# Shaping a minibinder against a Streptomyces dehydratase

Target, Streptomyces beta-hydroxyacyl-ACP dehydratase: MSPACTPVAGRIEHGTAPDGTARVSMTVGPGEPVFPGHYPGFPIFPGVCVIEFLHRGALAAAPEPDHTWVLSGIESARFTNPVFPGDTLTADLTWRRDGADGRCSASVTGPRGGVARIALRFEDEGAR

Starting 72-residue minibinder: QVYEVELEDDPNSLRLRVDGIELTVLAIVWWQLGGTRYIFAYARDKDGKLYRIIAAVDPKDPKKFTVIDARV

The binder lays its beta sheet across a target helix bearing Val48, Ile51, Glu52 and His55. Around that helix lie target loops, including Ala4 to Pro7 and Pro33 to Val34, and a strand spanning Leu71 to Ile74.

All structures and binding effects here are computed, not measured. Each design mutates the running best, initially the starting binder, and its mutations carry forward only if it takes over that role.

## 1. Phe40Leu and Asp69Thr

Problem: Binder Phe40 rests against target Pro7, Val48 and Glu52, while Asp69 makes no lasting contact. Is binding predicted to be better with Phe40Leu and Asp69Thr?

Solution: No, about the same. Leucine loses Val48 but retains Pro7 and Glu52. New hydrogen bonds from binder Arg44 and Arg52 to the target backbone may compensate.

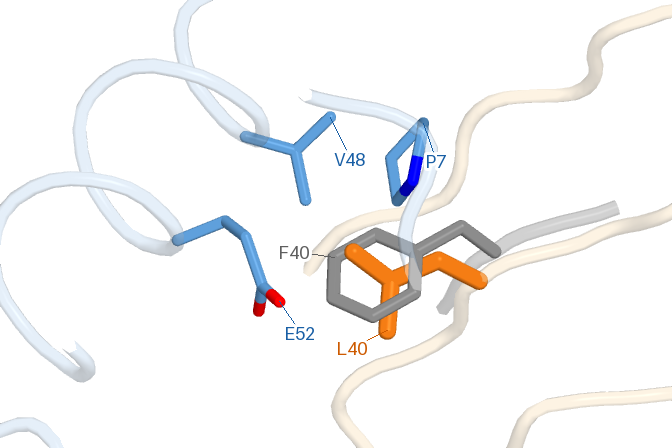
Phe40Leu, with the old side chain gray, the new one orange, and target Pro7, Val48 and Glu52 blue. The close-ups each come from a single predicted structure, whose polar contacts are dashed; the discussion ignores those that don't recur across predictions.

## 2. Gln32Ser and Phe40Ser

Problem: Binder Gln32 grazes target Pro33, and Phe40 covers target Pro7, Val48 and Glu52. What affinity change is expected from Gln32Ser and Phe40Ser?

Solution: A decrease. The binder shifts, and although Ser32 forms a backbone hydrogen bond with Pro33, Ser40 reaches only Pro7. Lost nonpolar bulk is a plausible cause, though neither mutation is isolated.

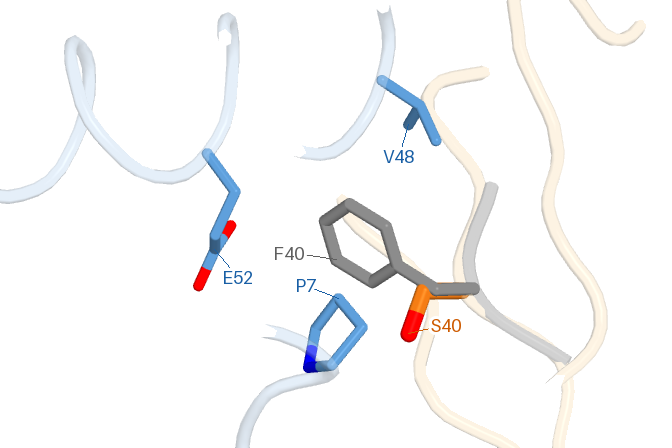
Phe40Ser beside target Pro7, Val48 and Glu52.

## 3. Trp31Phe

Problem: Binder Trp31 nestles among target Cys5, Thr6, Pro7, Pro33 and Val34. Is the Trp31Phe variant predicted to bind less or more avidly?

Solution: More avidly, making it the running best. Phenylalanine keeps those partners, binder Gln32 gains a backbone hydrogen bond to Pro33, and binder Leu33 settles against Cys5 and Pro33. The smaller ring probably lets its neighbours approach.

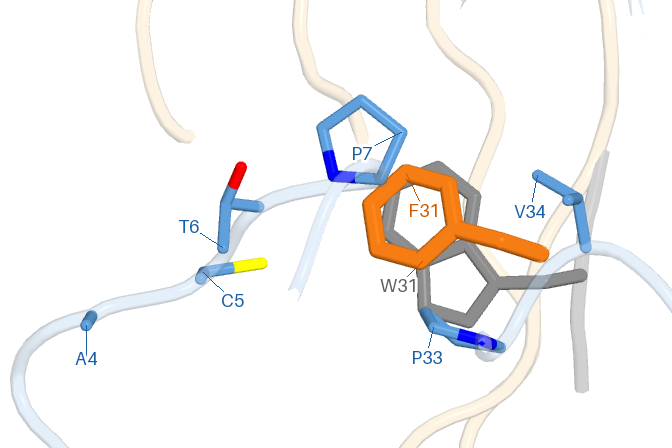
Trp31Phe among target Cys5, Thr6, Pro7, Pro33 and Val34.

## 4. Leu50Ile

Problem: Binder Leu50 lies along target Leu71, Ser72 and Gly73. Does Leu50Ile outperform the running best in modelled binding?

Solution: No, it underperforms. Isoleucine keeps Ser72 and Gly73 but loses Leu71. Branching nearer the backbone seems to fit this strand less well.

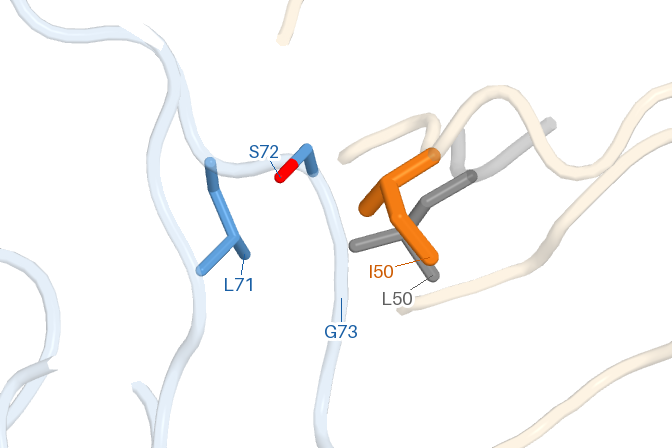
Leu50Ile against target Leu71, Ser72 and Gly73.

## 5. Ile28Gln

Problem: Binder Ile28 only brushes target Val48. Is predicted binding better with Ile28Gln?

Solution: No, about the same. Glutamine, though polar, makes a similarly glancing contact.

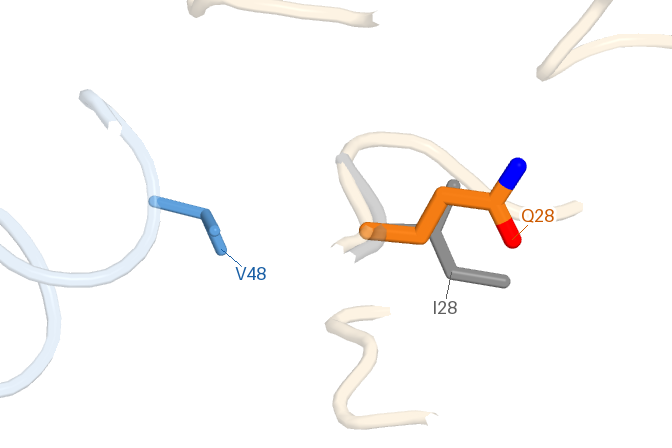
Ile28Gln near target Val48.

## 6. Ile28Gln and Leu50Ile

Problem: Binder Ile28 skims target Val48, while Leu50 meets target Leu71 to Gly73. What affinity change is expected from Ile28Gln with Leu50Ile?

Solution: A decrease. Ile50 keeps Leu71 this time, but the binder shifts: its Phe31 loses target Cys5 and Thr6, and its Gln32 loses the backbone hydrogen bond. Designs 4 and 5 point to Leu50Ile as the main cause.

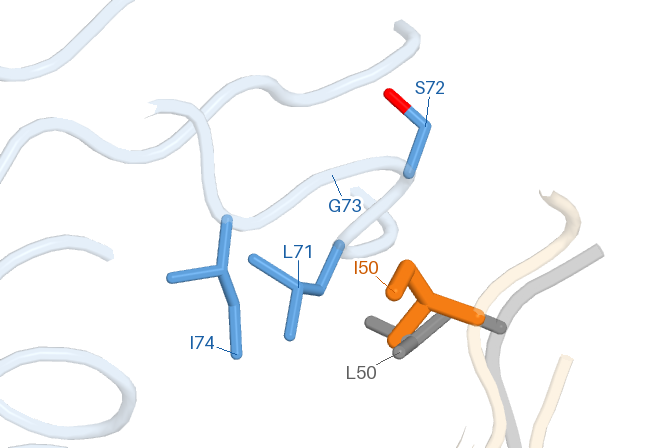
Leu50Ile along target Leu71 to Ile74.

## 7. Gly34Glu

Problem: Gly34 sits in a binder loop without steady target contact. Is the Gly34Glu variant predicted to bind less or more avidly?

Solution: About equally avidly. Glutamate finds no partner either, which probably explains why the added charge matters little.

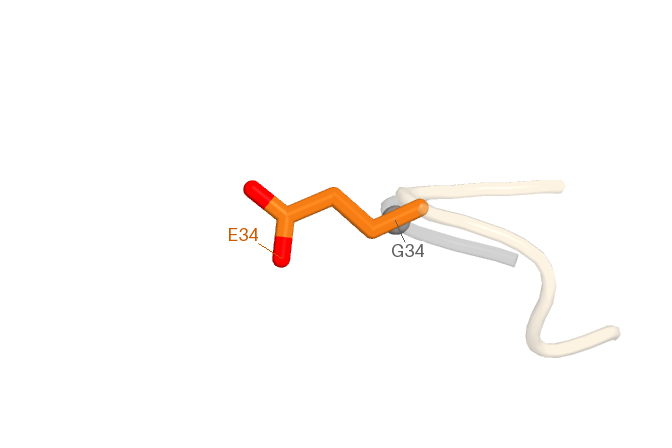
Gly34Glu, with no target residue close enough to draw.

## 8. Phe40Asp and Tyr42Phe

Problem: Binder Phe40 meets target Pro7, Val48 and Glu52. Binder Tyr42 touches target Val48, Ile51, Leu71 and Ile74 and hydrogen-bonds to Glu52 and His55. Does Phe40Asp with Tyr42Phe outperform the running best in modelled binding?

Solution: No, it falls far short, and no reliable bound arrangement emerges. Aspartate may repel Glu52, but there are no trustworthy contacts to confirm this or separate the mutations.

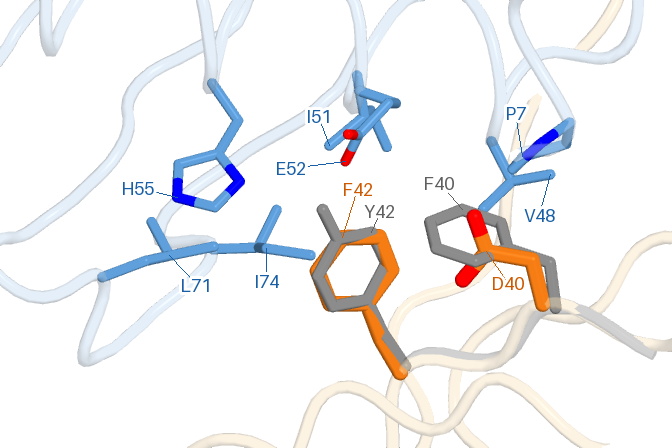
Phe40Asp and Tyr42Phe with target Pro7, Val48, Glu52 and His55.

## 9. Ile28Gln and Phe40Val

Problem: Binder Ile28 grazes target Val48, and Phe40 spans target Pro7, Val48 and Glu52. Is predicted binding better with Ile28Gln and Phe40Val?

Solution: No, far worse. Valine reaches only Pro7, and binder Leu33 loses target Cys5. Since Ile28Gln alone is neutral on this background, valine's short reach is the likelier cause.

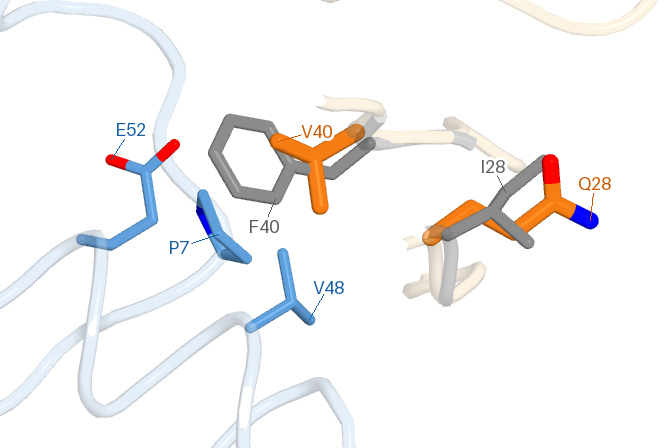
Phe40Val and Ile28Gln with target Pro7, Val48 and Glu52.

## 10. Leu33Tyr and Ile54Leu

Problem: Binder Leu33 touches target Cys5 and Pro33, while Ile54 just reaches target Cys5 and Pro7. What affinity change is expected from Leu33Tyr and Ile54Leu?

Solution: An increase, so both join the running best. Tyr33 and Leu54 each press against Cys5. Snugger packing there may outweigh losing position 33's contact with Pro33 and binder Gln32's backbone hydrogen bond. Neither mutation can be credited alone.

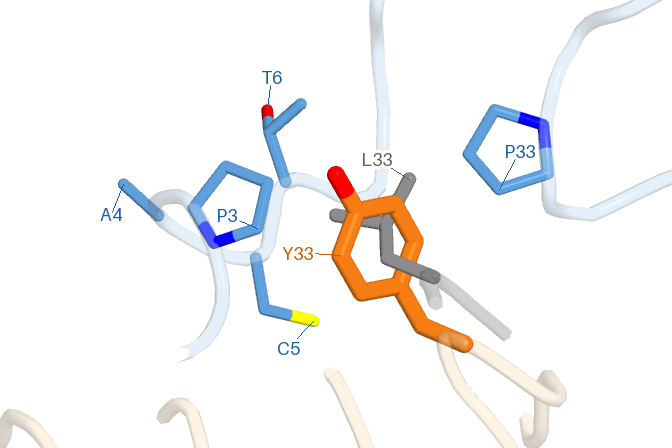
Leu33Tyr near target Pro3 to Thr6 and Pro33.

## 11. Gln32Ile and Gly34Glu

Problem: Binder Gln32 brushes target Pro33, and binder Gly34 has no steady partner. Is the Gln32Ile, Gly34Glu variant predicted to bind less or more avidly?

Solution: Less avidly. The contacts don't explain it: both positions behave as before, and binder Tyr33 even gains a hydrogen bond to target Pro3's backbone. Design 7 tentatively points to Gln32Ile.

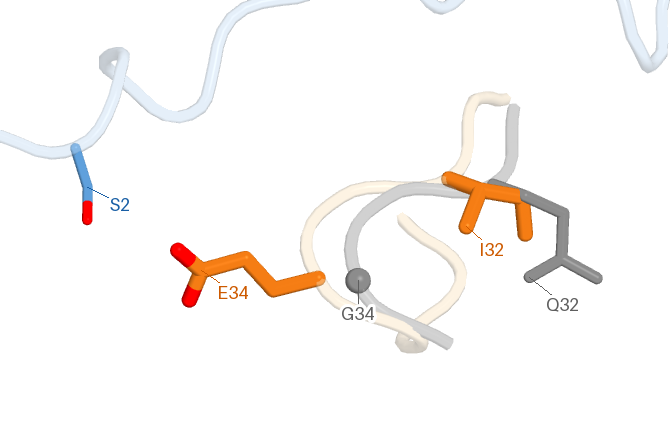
Gln32Ile and Gly34Glu with target Ser2.

## 12. Leu23Met and Ile28Gln

Problem: Binder Leu23 makes no lasting contact, and Ile28 skims target Val48. Does Leu23Met with Ile28Gln outperform the running best in modelled binding?

Solution: No, it underperforms. Neither new residue gains a partner. Binder Tyr33 hydrogen-bonds to target Pro3's backbone, but binder Leu54 loses target Cys5, which may contribute.

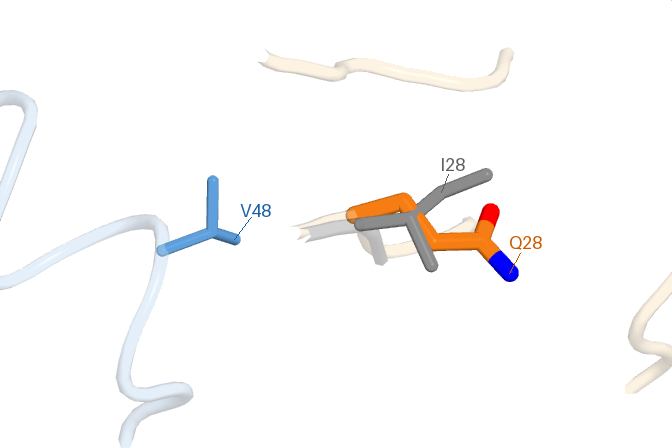
Ile28Gln beside target Val48.

## 13. Ile28Gln

Problem: Binder Ile28 still only brushes target Val48. Is the current running best predicted to bind better with Ile28Gln alone?

Solution: No, worse, and the unchanged contacts offer no explanation. The same mutation is neutral in design 5, suggesting that its effect depends on the surrounding sequence.

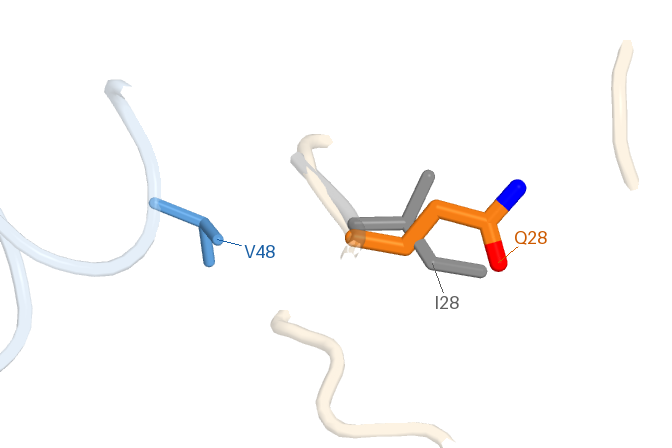
Ile28Gln and target Val48.

## 14. Ile68Val

Problem: Binder Ile68 touches target Cys5 in the starting design but now has no steady partner. What affinity change is expected from Ile68Val?

Solution: None to speak of. Valine also lacks a partner, so trimming a carbon here apparently costs little.

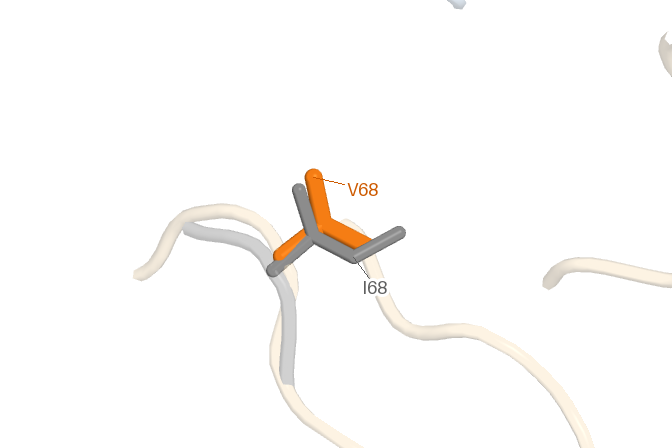
Ile68Val, with no target residue within drawing range.

## 15. Lys49Arg

Problem: Binder Lys49 makes no persistent target contact. Is the Lys49Arg variant predicted to bind less or more avidly?

Solution: About equally avidly. Arginine preserves the charge and stays unengaged. Binder Tyr33 gains its hydrogen bond to target Pro3, again without evident benefit.

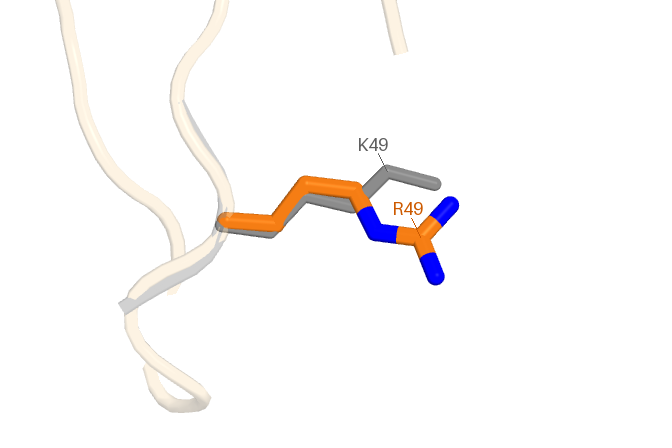
Lys49Arg, with no target residue near enough to show.

## 16. Val2Tyr and Phe40Tyr

Problem: Val2, in a binder loop, has no steady partner, while Phe40 covers target Pro7, Val48 and Glu52. Does Val2Tyr with Phe40Tyr outperform the running best in modelled binding?

Solution: No, it underperforms badly. Tyr40 hydrogen-bonds to Glu52 but loses Val48. Binder Arg52 loses its salt bridge to target Glu52, and binder Tyr42 its hydrogen bond to target His55. The new hydroxyl plausibly disrupts this network, though Val2Tyr may contribute.

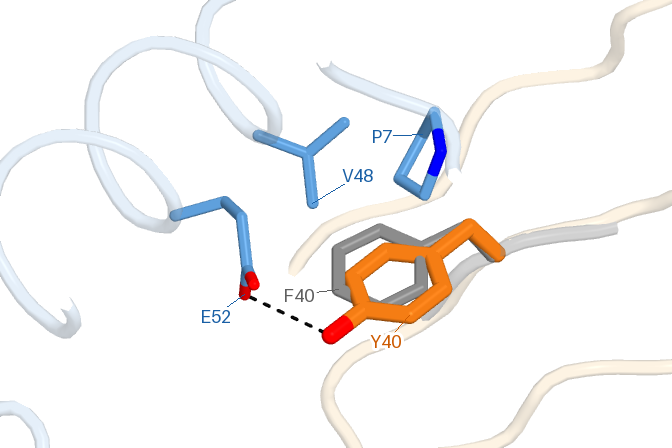
Phe40Tyr beside target Pro7, Val48 and Glu52.

## 17. Val2His and Phe31Trp

Problem: Binder Val2 lacks lasting contacts, and Phe31 sits among target Cys5 to Pro7, Pro33 and Val34. Is predicted binding better with Val2His and Phe31Trp?

Solution: No, worse. Tryptophan keeps those partners and hydrogen-bonds to target Ala4's backbone, but binder Val29 loses target His38 and binder Tyr33 loses Cys5. Crowding by the larger ring would agree with design 3, although Val2His is untested alone.

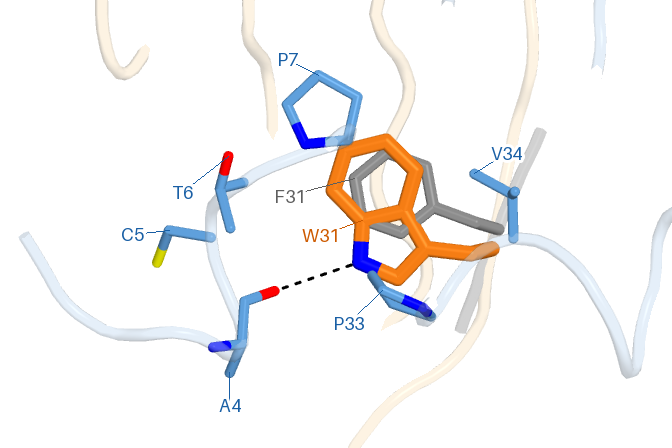
Phe31Trp among target Ala4 to Pro7, Pro33 and Val34.

## 18. Tyr42Phe

Problem: Binder Tyr42 touches target Val48, Ile51, Leu71 and Ile74, and hydrogen-bonds to Glu52 and His55. What affinity change is expected from Tyr42Phe?

Solution: None to speak of. The hydrogen bonds vanish, but the packing remains and binder Arg52 settles against His55. The ring seems to matter more than the hydroxyl, which also implicates Phe40Asp in design 8.

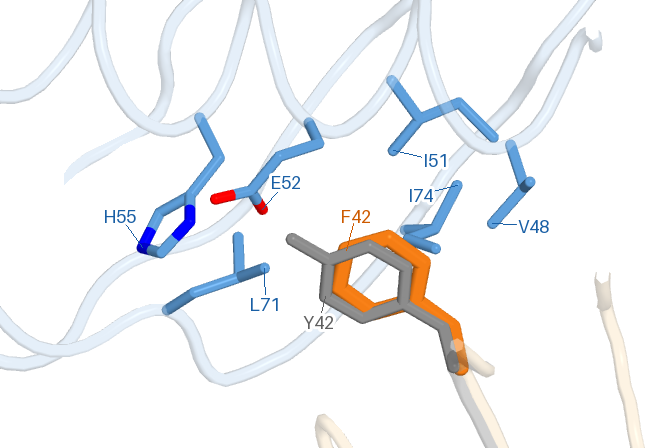
Tyr42Phe with target Val48, Ile51, Glu52, His55, Leu71 and Ile74.

## What this target wants

The overall best is design 10, which carries Trp31Phe, Leu33Tyr and Ile54Leu. Its interface is confidently modelled, and it is predicted to bind better than the starting binder.

Final sequence: QVYEVELEDDPNSLRLRVDGIELTVLAIVWFQYGGTRYIFAYARDKDGKLYRILAAVDPKDPKKFTVIDARV

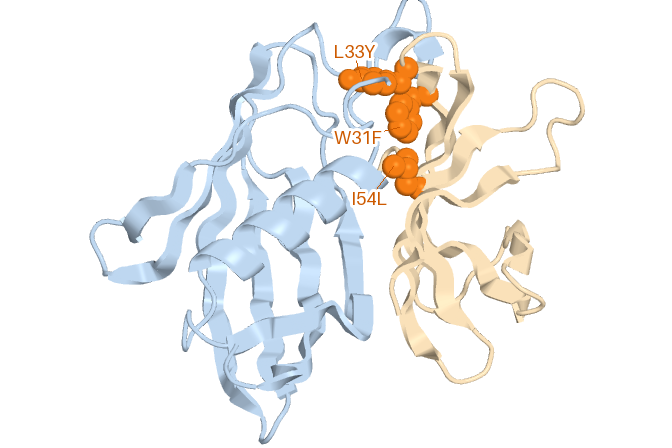
The final complex, with the target pale blue, the binder pale orange and mutated side chains as orange spheres.

The predictions favor a largely nonpolar sheet face with closely fitted side chains. Binder Ala27 and Val29 cover target Val48, alongside Phe40 and an aromatic ring at 42, either tyrosine or phenylalanine. Binder Arg52 supplies a positive partner for target Glu52. Position 40 looks the most demanding: leucine appears tolerated, but designs carrying serine, valine, aspartate or tyrosine there, each with a second mutation, all lose predicted affinity.

Against the target's loops, the predictions favor phenylalanine over tryptophan at binder position 31, with Tyr33 and Leu54 together around target Cys5. Against its strand, they favor leucine over isoleucine at binder position 50. They also favor keeping binder Ile28 and probably Gln32, despite their light contacts. Avoid trading close packing for extra hydrogen bonds, and expect little from mutations that never reach the target.